Target, an AsnC/Lrp ligand-binding domain protein from candidate division MSBL1: MSTETSVRVDKDTYREVGLKEIFEKVAGMEEVKNLATVTGPYDIIAWLEADDIEEITGPLVDKIRAFKGVRQTLTNVVVRSRNYRIS

Starting design, a 92-residue minibinder: GKRIRVIARAYDVKSAEEAFKAFLEDLKKEEPEIYERIVKYRGKYRAIIAISRRPLPPGEGGPFVIDSNGNVIVVNIYSSENIQYIELIINQ

Predicted starting complex, target first:
Amino acid sequence: MSTETSVRVDKDTYREVGLKEIFEKVAGMEEVKNLATVTGPYDIIAWLEADDIEEITGPLVDKIRAFKGVRQTLTNVVVRSRNYRIS
Amino acid sequence: GKRIRVIARAYDVKSAEEAFKAFLEDLKKEEPEIYERIVKYRGKYRAIIAISRRPLPPGEGGPFVIDSNGNVIVVNIYSSENIQYIELIINQ
């Protein structure tokens, strides 16, 4: 199978195309401010901002999980007390 | 220094939204002072969402805490197909 007549099917290319589709769908979300493909147990890291904790912990997570190929998410939300301007 | 409290719940639901609403209701009943700290917060919430094409055990591959500026309340949500695991970490 390593002869000059062999047709090579790159399974990594197939996975990257699938990963690219997820990446593009996540990148299309307005709340996503940064996005990266990564090595390790996860495939993609997304950084999000929202005005409402319920939005960022619920509907946005559910939206990402609904994209084809997404099996699991881990969400870390930072909530802190501080004085700040109400615009 | 500071004390760390961890409040963790698991919800047998597919929706992260449903799970977090239930978590807030439980928190309001069980830890009303902490509940008030969360609901009184005004401003942008920042989150890191790590996304996997395969199942991972709860608590693996994180946390991705992005705010180093003091009294941080961290909400970790581990979302699998059928169970939402919610972990609230209070840095006091």

The site ran along the target's strands and neighboring helices. Binder strand 2 paired with target residues Asp43 to Ala50 on one side and Arg71 to Val78 on the other, where strand 3 also paired. Binder helix 1 lay against the target helix around Ile53 to Asp62. All structures here were modeled, so every effect on binding is a prediction rather than a measurement.

The first variant, R42M/R46K/A47R, was expected to reduce affinity sharply, and no reliable pose emerged. Binder Ala47 had paired with target Leu48 and rested against Ile56, a hydrophobic spot that may not accommodate a long, charged arginine. The edits at 42 and 46 could also have contributed.

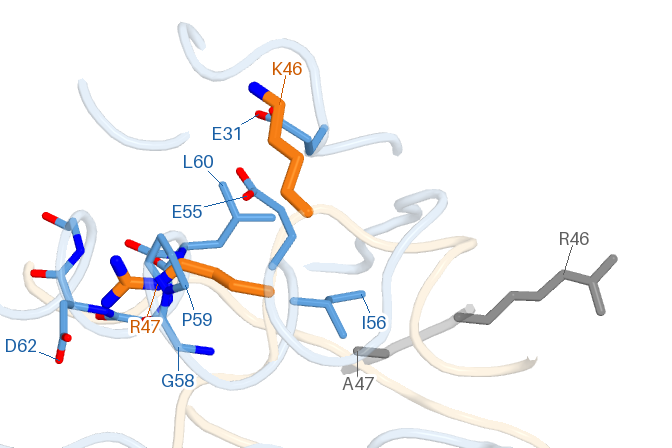
R46K and A47R laid onto the earlier pose near target Ile56, Leu60 and Val61, with old side chains gray, new ones orange and target residues blue. Each close-up shows one of several predicted models, with close polar atoms joined by dashes; only those that persist from model to model count as bonds in the text.

With A16Y/I51M, computed binding fell steeply and the complex could not be modeled with confidence. Binder Ala16 had sat against target Val61, and Ile51 among target Val26, Ile44, Ile64 and Val70. A bulky ring at the first position or a longer, flexible chain at the second may have spoiled the fit.

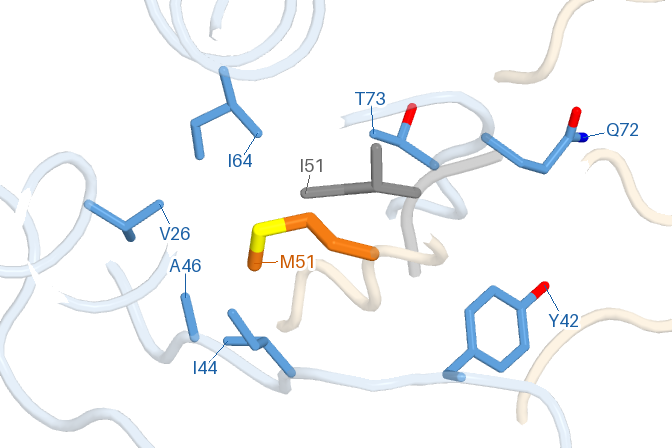
I51M among target Val26, Ile44 and Ile64.

Y41R/A47S/P55D was expected to enhance affinity and became the current lead. Binder Pro55 had only leaned on target Arg71, whereas Asp55 formed a salt bridge with it, a plausible source of the gain. Ser47 retained alanine's contacts with target Leu48 and Ile56, and neither tyrosine nor arginine at 41 held a steady contact in these models.

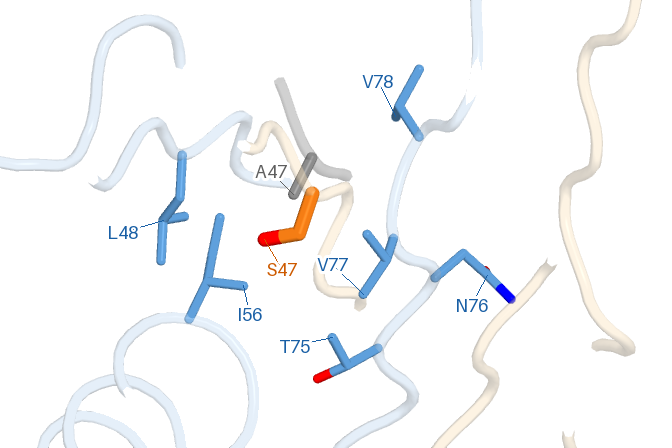
A47S beside target Leu48, Ile56 and Val77.

Computed binding dropped heavily for Y45F/V74T/E81D, which had no dependable pose. Binder Tyr45 had paired with target Ala50 and covered Asp52, Ile53 and Ile56, while Val74 and Glu81 only grazed the target. The edits removed a hydroxyl, made a strand residue polar and shortened an acid, but their effects could not be separated.

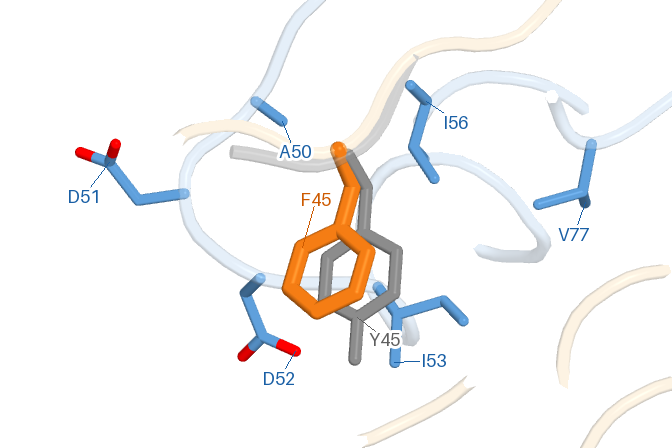
Y45F near target Asp52, Ile53 and Ile56.

L56P/E81D was also expected to reduce affinity greatly. Binder Leu56 had lain against target Pro41 and Tyr42 and made a backbone hydrogen bond to Gln72, which proline merely brushed. Binder Glu60 lost its backbone bond to target Tyr42 too. Asp81 gained a salt bridge with target Arg65, apparently too little to offset the disturbed loop.

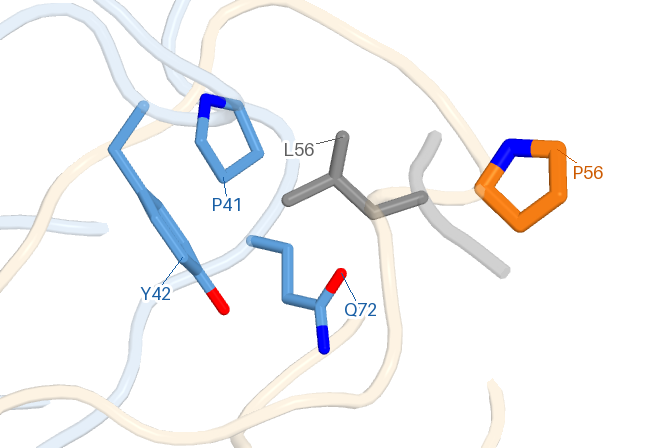
L56P with target Pro41, Tyr42 and Gln72.

F64Y raised computed binding and was carried forward. Binder Phe64 had touched target Asn76, yet the more polar tyrosine had no steady target contact, and a few interactions elsewhere disappeared. The contacts did not explain this gain.

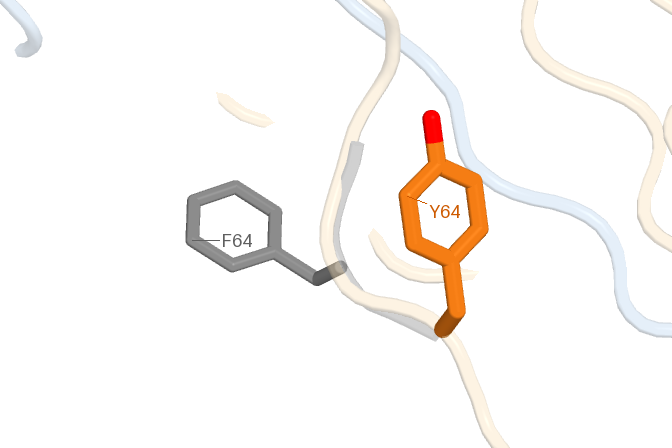
F64Y, with the old binder laid onto the new pose and no target residue close enough to draw.

Computed binding went down with S47A/D55P, which restored two starting residues. Alanine made the same contacts as serine, but proline gave up the salt bridge to target Arg71. That suggested the acid at 55 was the more useful residue, though neither edit was tested alone.

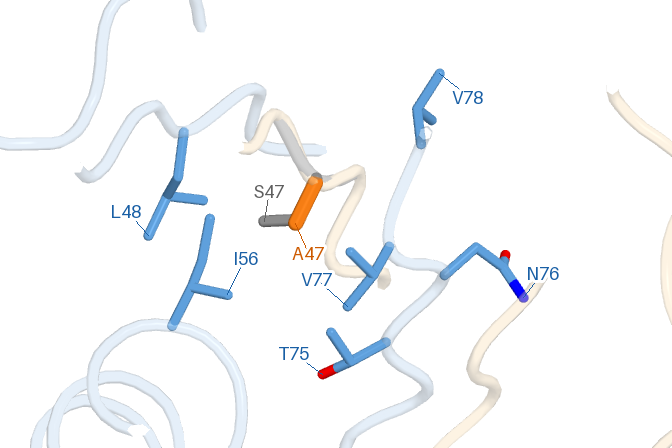
S47A next to target Leu48, Ile56 and Val77.

R37Q/S79Q was expected to reduce affinity by a wide margin. Binder Gln37 found a hydrogen bond to target Arg80, but Gln79 only rested against target Arg65, where serine had hydrogen-bonded. Binder Lys14 and Ser15 also lost their bonds to target Arg65 and Asp62, so the longer side chain may have crowded this polar cluster.

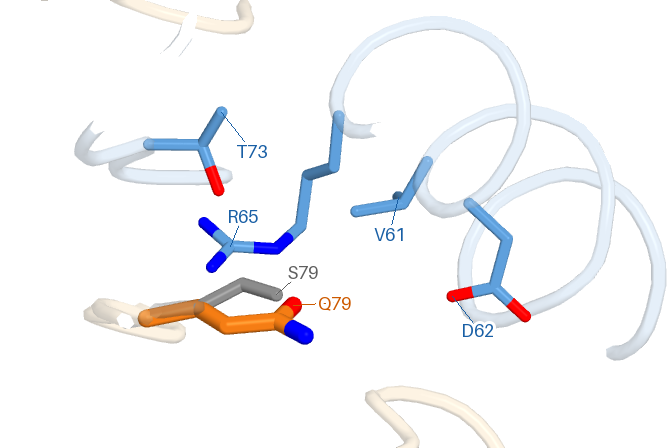
S79Q near target Asp62, Arg65 and Thr73.

For I48T/V75I, computed binding went up, making it the current lead. Binder Thr48 preserved isoleucine's contact with target Trp47 and its backbone pairing with Asn76, and added a hydrogen bond to that asparagine. Threonine is β-branched like isoleucine, so it plausibly suited the strand while offering a hydroxyl. Binder Ile75 stayed paired with target Val77 but lost valine's packing there. The gain belonged to the pair of edits.

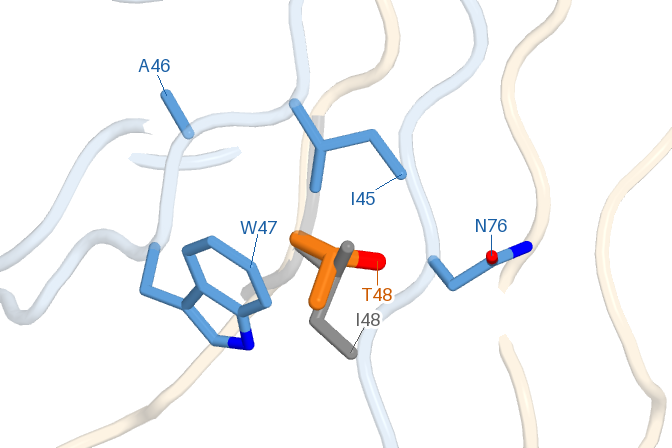
I48T beside target Trp47 and Asn76.

Y45F/S79A left computed binding essentially unchanged and was not kept. Binder Phe45 reproduced tyrosine's contacts, suggesting that the ring mattered more than the hydroxyl and that the earlier Y45F variant had suffered from its other edits. Ala79 gave up the hydrogen bond to target Arg65 but stayed against it, so small size may have counted for more than that bond.

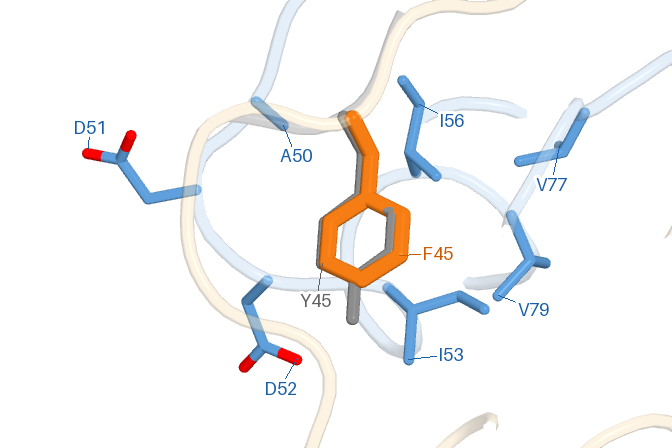
Y45F against target Asp51, Asp52, Ile53 and Ile56.

L56P on its own was expected to reduce affinity severely. Binder Pro56 touched target Gln72 but lost both the backbone bond to it and leucine's packing on Pro41 and Tyr42. Proline has no amide hydrogen, restricts the loop and reaches less far, which could account for the earlier L56P result too.

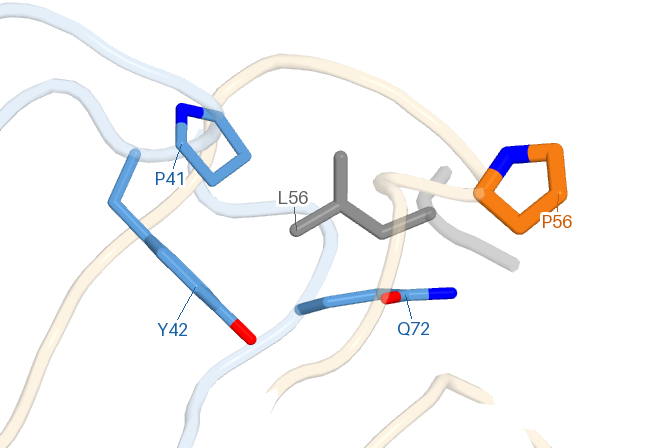
L56P alone, near target Pro41, Tyr42 and Gln72.

Computed binding fell a long way with E17R/K21R. Binder Glu17 had sat close to the like-charged target Asp62, so arginine might have seemed a better match. It formed no salt bridge, however, and simply kept the contacts with target Gly58, Pro59 and Asp62. Arg21 just skimmed target Glu54. Binder Ile49 lost packing on target Ala46 and Val61, but the contacts offered no clear cause for so large a drop.

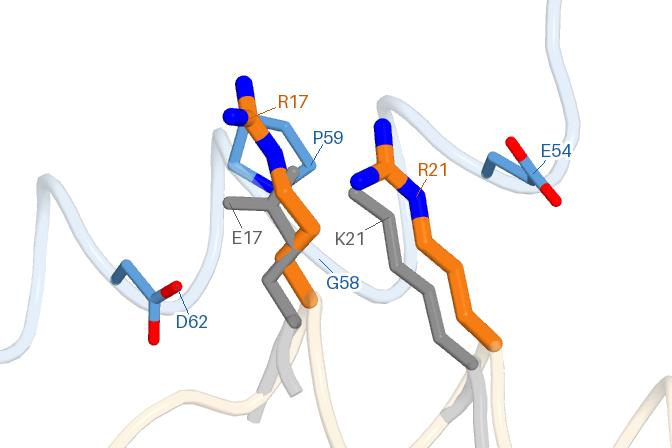
E17R and K21R near target Glu54, Gly58, Pro59 and Asp62.

T48W was expected to reduce affinity markedly. The binder's tryptophan reached target Ile45 as well as Trp47, but threonine's extra hydrogen bond to Asn76 was gone, and neighboring binder Ile49 came off target Val61. Since isoleucine had been tolerated without that bond, the ring's bulk or the loss of β-branching was probably part of the problem.

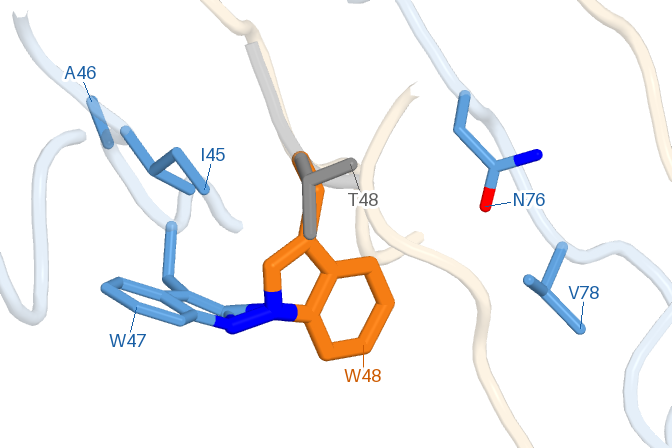
T48W by target Ile45, Trp47 and Asn76.

With R53W/R54L, computed binding plunged and no trustworthy pose remained. Binder Arg53 had laid its chain along target Leu19 and Ile22 while forming a salt bridge with Asp43, and Arg54 had hydrogen-bonded to the backbone of target Pro41. Hydrophobic replacements could not supply those charged side-chain interactions, a likely reason for the loss.

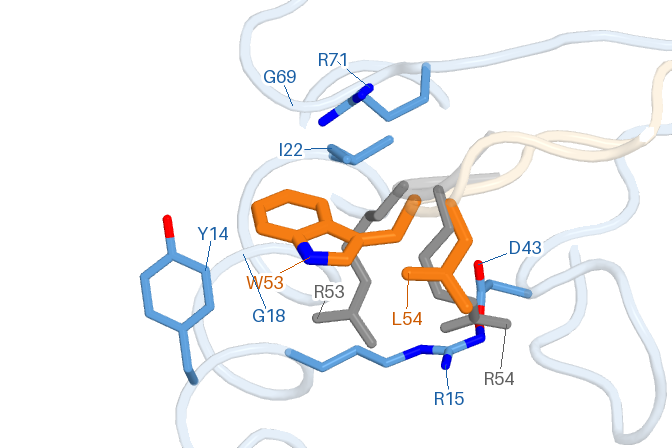
R53W and R54L near target Arg15, Ile22 and Asp43.

I49M made little difference to computed binding, so isoleucine stayed. The binder's methionine kept the backbone pairing with target Ala46 and, though it no longer packed there, still met Leu48, Val61, Ile64 and Thr73. This pocket seemed to accept either hydrophobic shape.

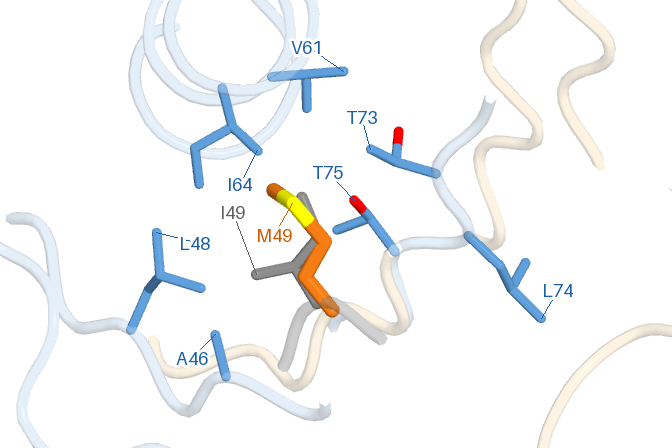
I49M among target Leu48, Val61, Ile64 and Thr73.

S47N was expected to reduce affinity drastically, with no reliable pose. Binder Ser47 had been tucked against target Ile56 and Val77. Alanine and serine both fitted, whereas neither asparagine nor the earlier arginine variant did, pointing to a tight space ill suited to larger polar groups.

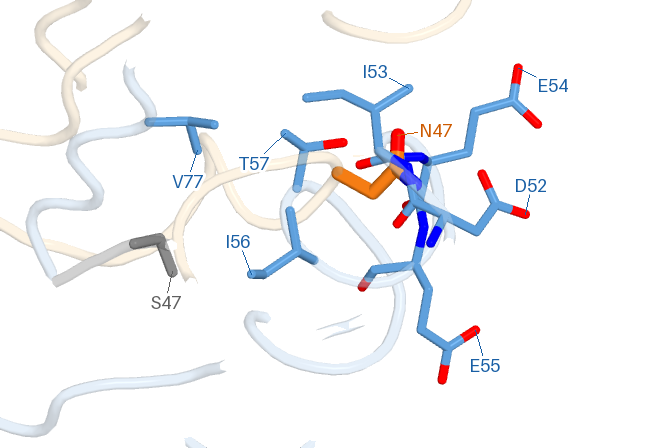
S47N laid onto the earlier pose near target Ile56, Thr57 and Val77.

Computed binding went far down for L56A/P63L/I75Q, again without a credible pose. Alanine removed most of the binder side chain that had covered target Pro41 and Tyr42, and glutamine replaced a β-branched residue paired with target Val77. Binder Pro63 had hardly met target Asn76 but may have shaped its loop. Any of these edits could have been responsible.

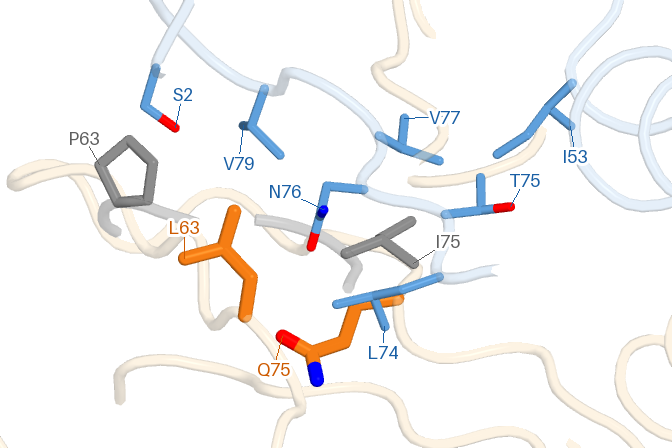
I75Q and P63L near target Asn76, Val77 and Val79.

The best design overall carried Y41R/A47S/I48T/P55D/F64Y/V75I. It had a confidently modeled interface and was expected to bind far better than the start.

Final design: GKRIRVIARAYDVKSAEEAFKAFLEDLKKEEPEIYERIVKRRGKYRSTIAISRRDLPPGEGGPYVIDSNGNVIVINIYSSENIQYIELIINQ

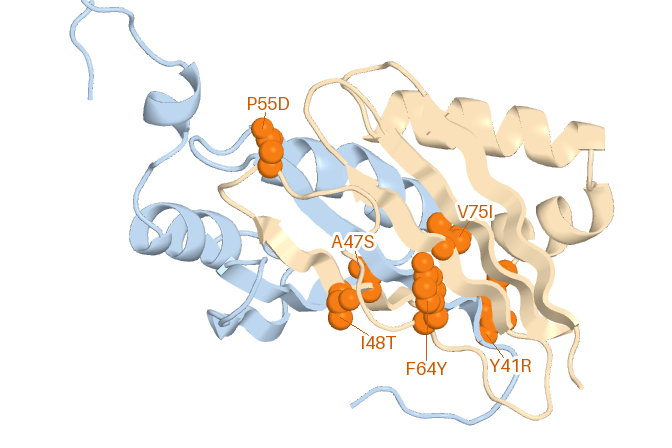
The final complex, with the target pale blue, the binder pale orange and side chains that differ from the start as orange spheres.

For this target, the predictions favored keeping binder strands 2 and 3 paired with the target's strands and sizing their side chains carefully. Position 45 took either tyrosine or phenylalanine over target Ile53 and Ile56. Position 47 suited serine or alanine, and 48 a compact β-branched residue, with threonine able to bond to target Asn76. Position 49 accepted isoleucine or methionine, and 79 serine or alanine beside target Arg65. Binder Ala16 and Ile51 held hydrophobic contacts worth preserving, though they were only changed together.

In the loop after strand 2, the predictions favored Arg53 facing target Asp43, Arg54 near Pro41, Asp55 facing Arg71, and Leu56 over Pro41 and Tyr42. Tyrosine was preferred at binder position 64, for no evident interface reason. The clearest edits to avoid were asparagine at 47, tryptophan at 48 and proline at 56. Glutamine at 79, hydrophobic residues at 53 and 54, and arginines at 17 and 21 were also disfavored, but only in combined edits.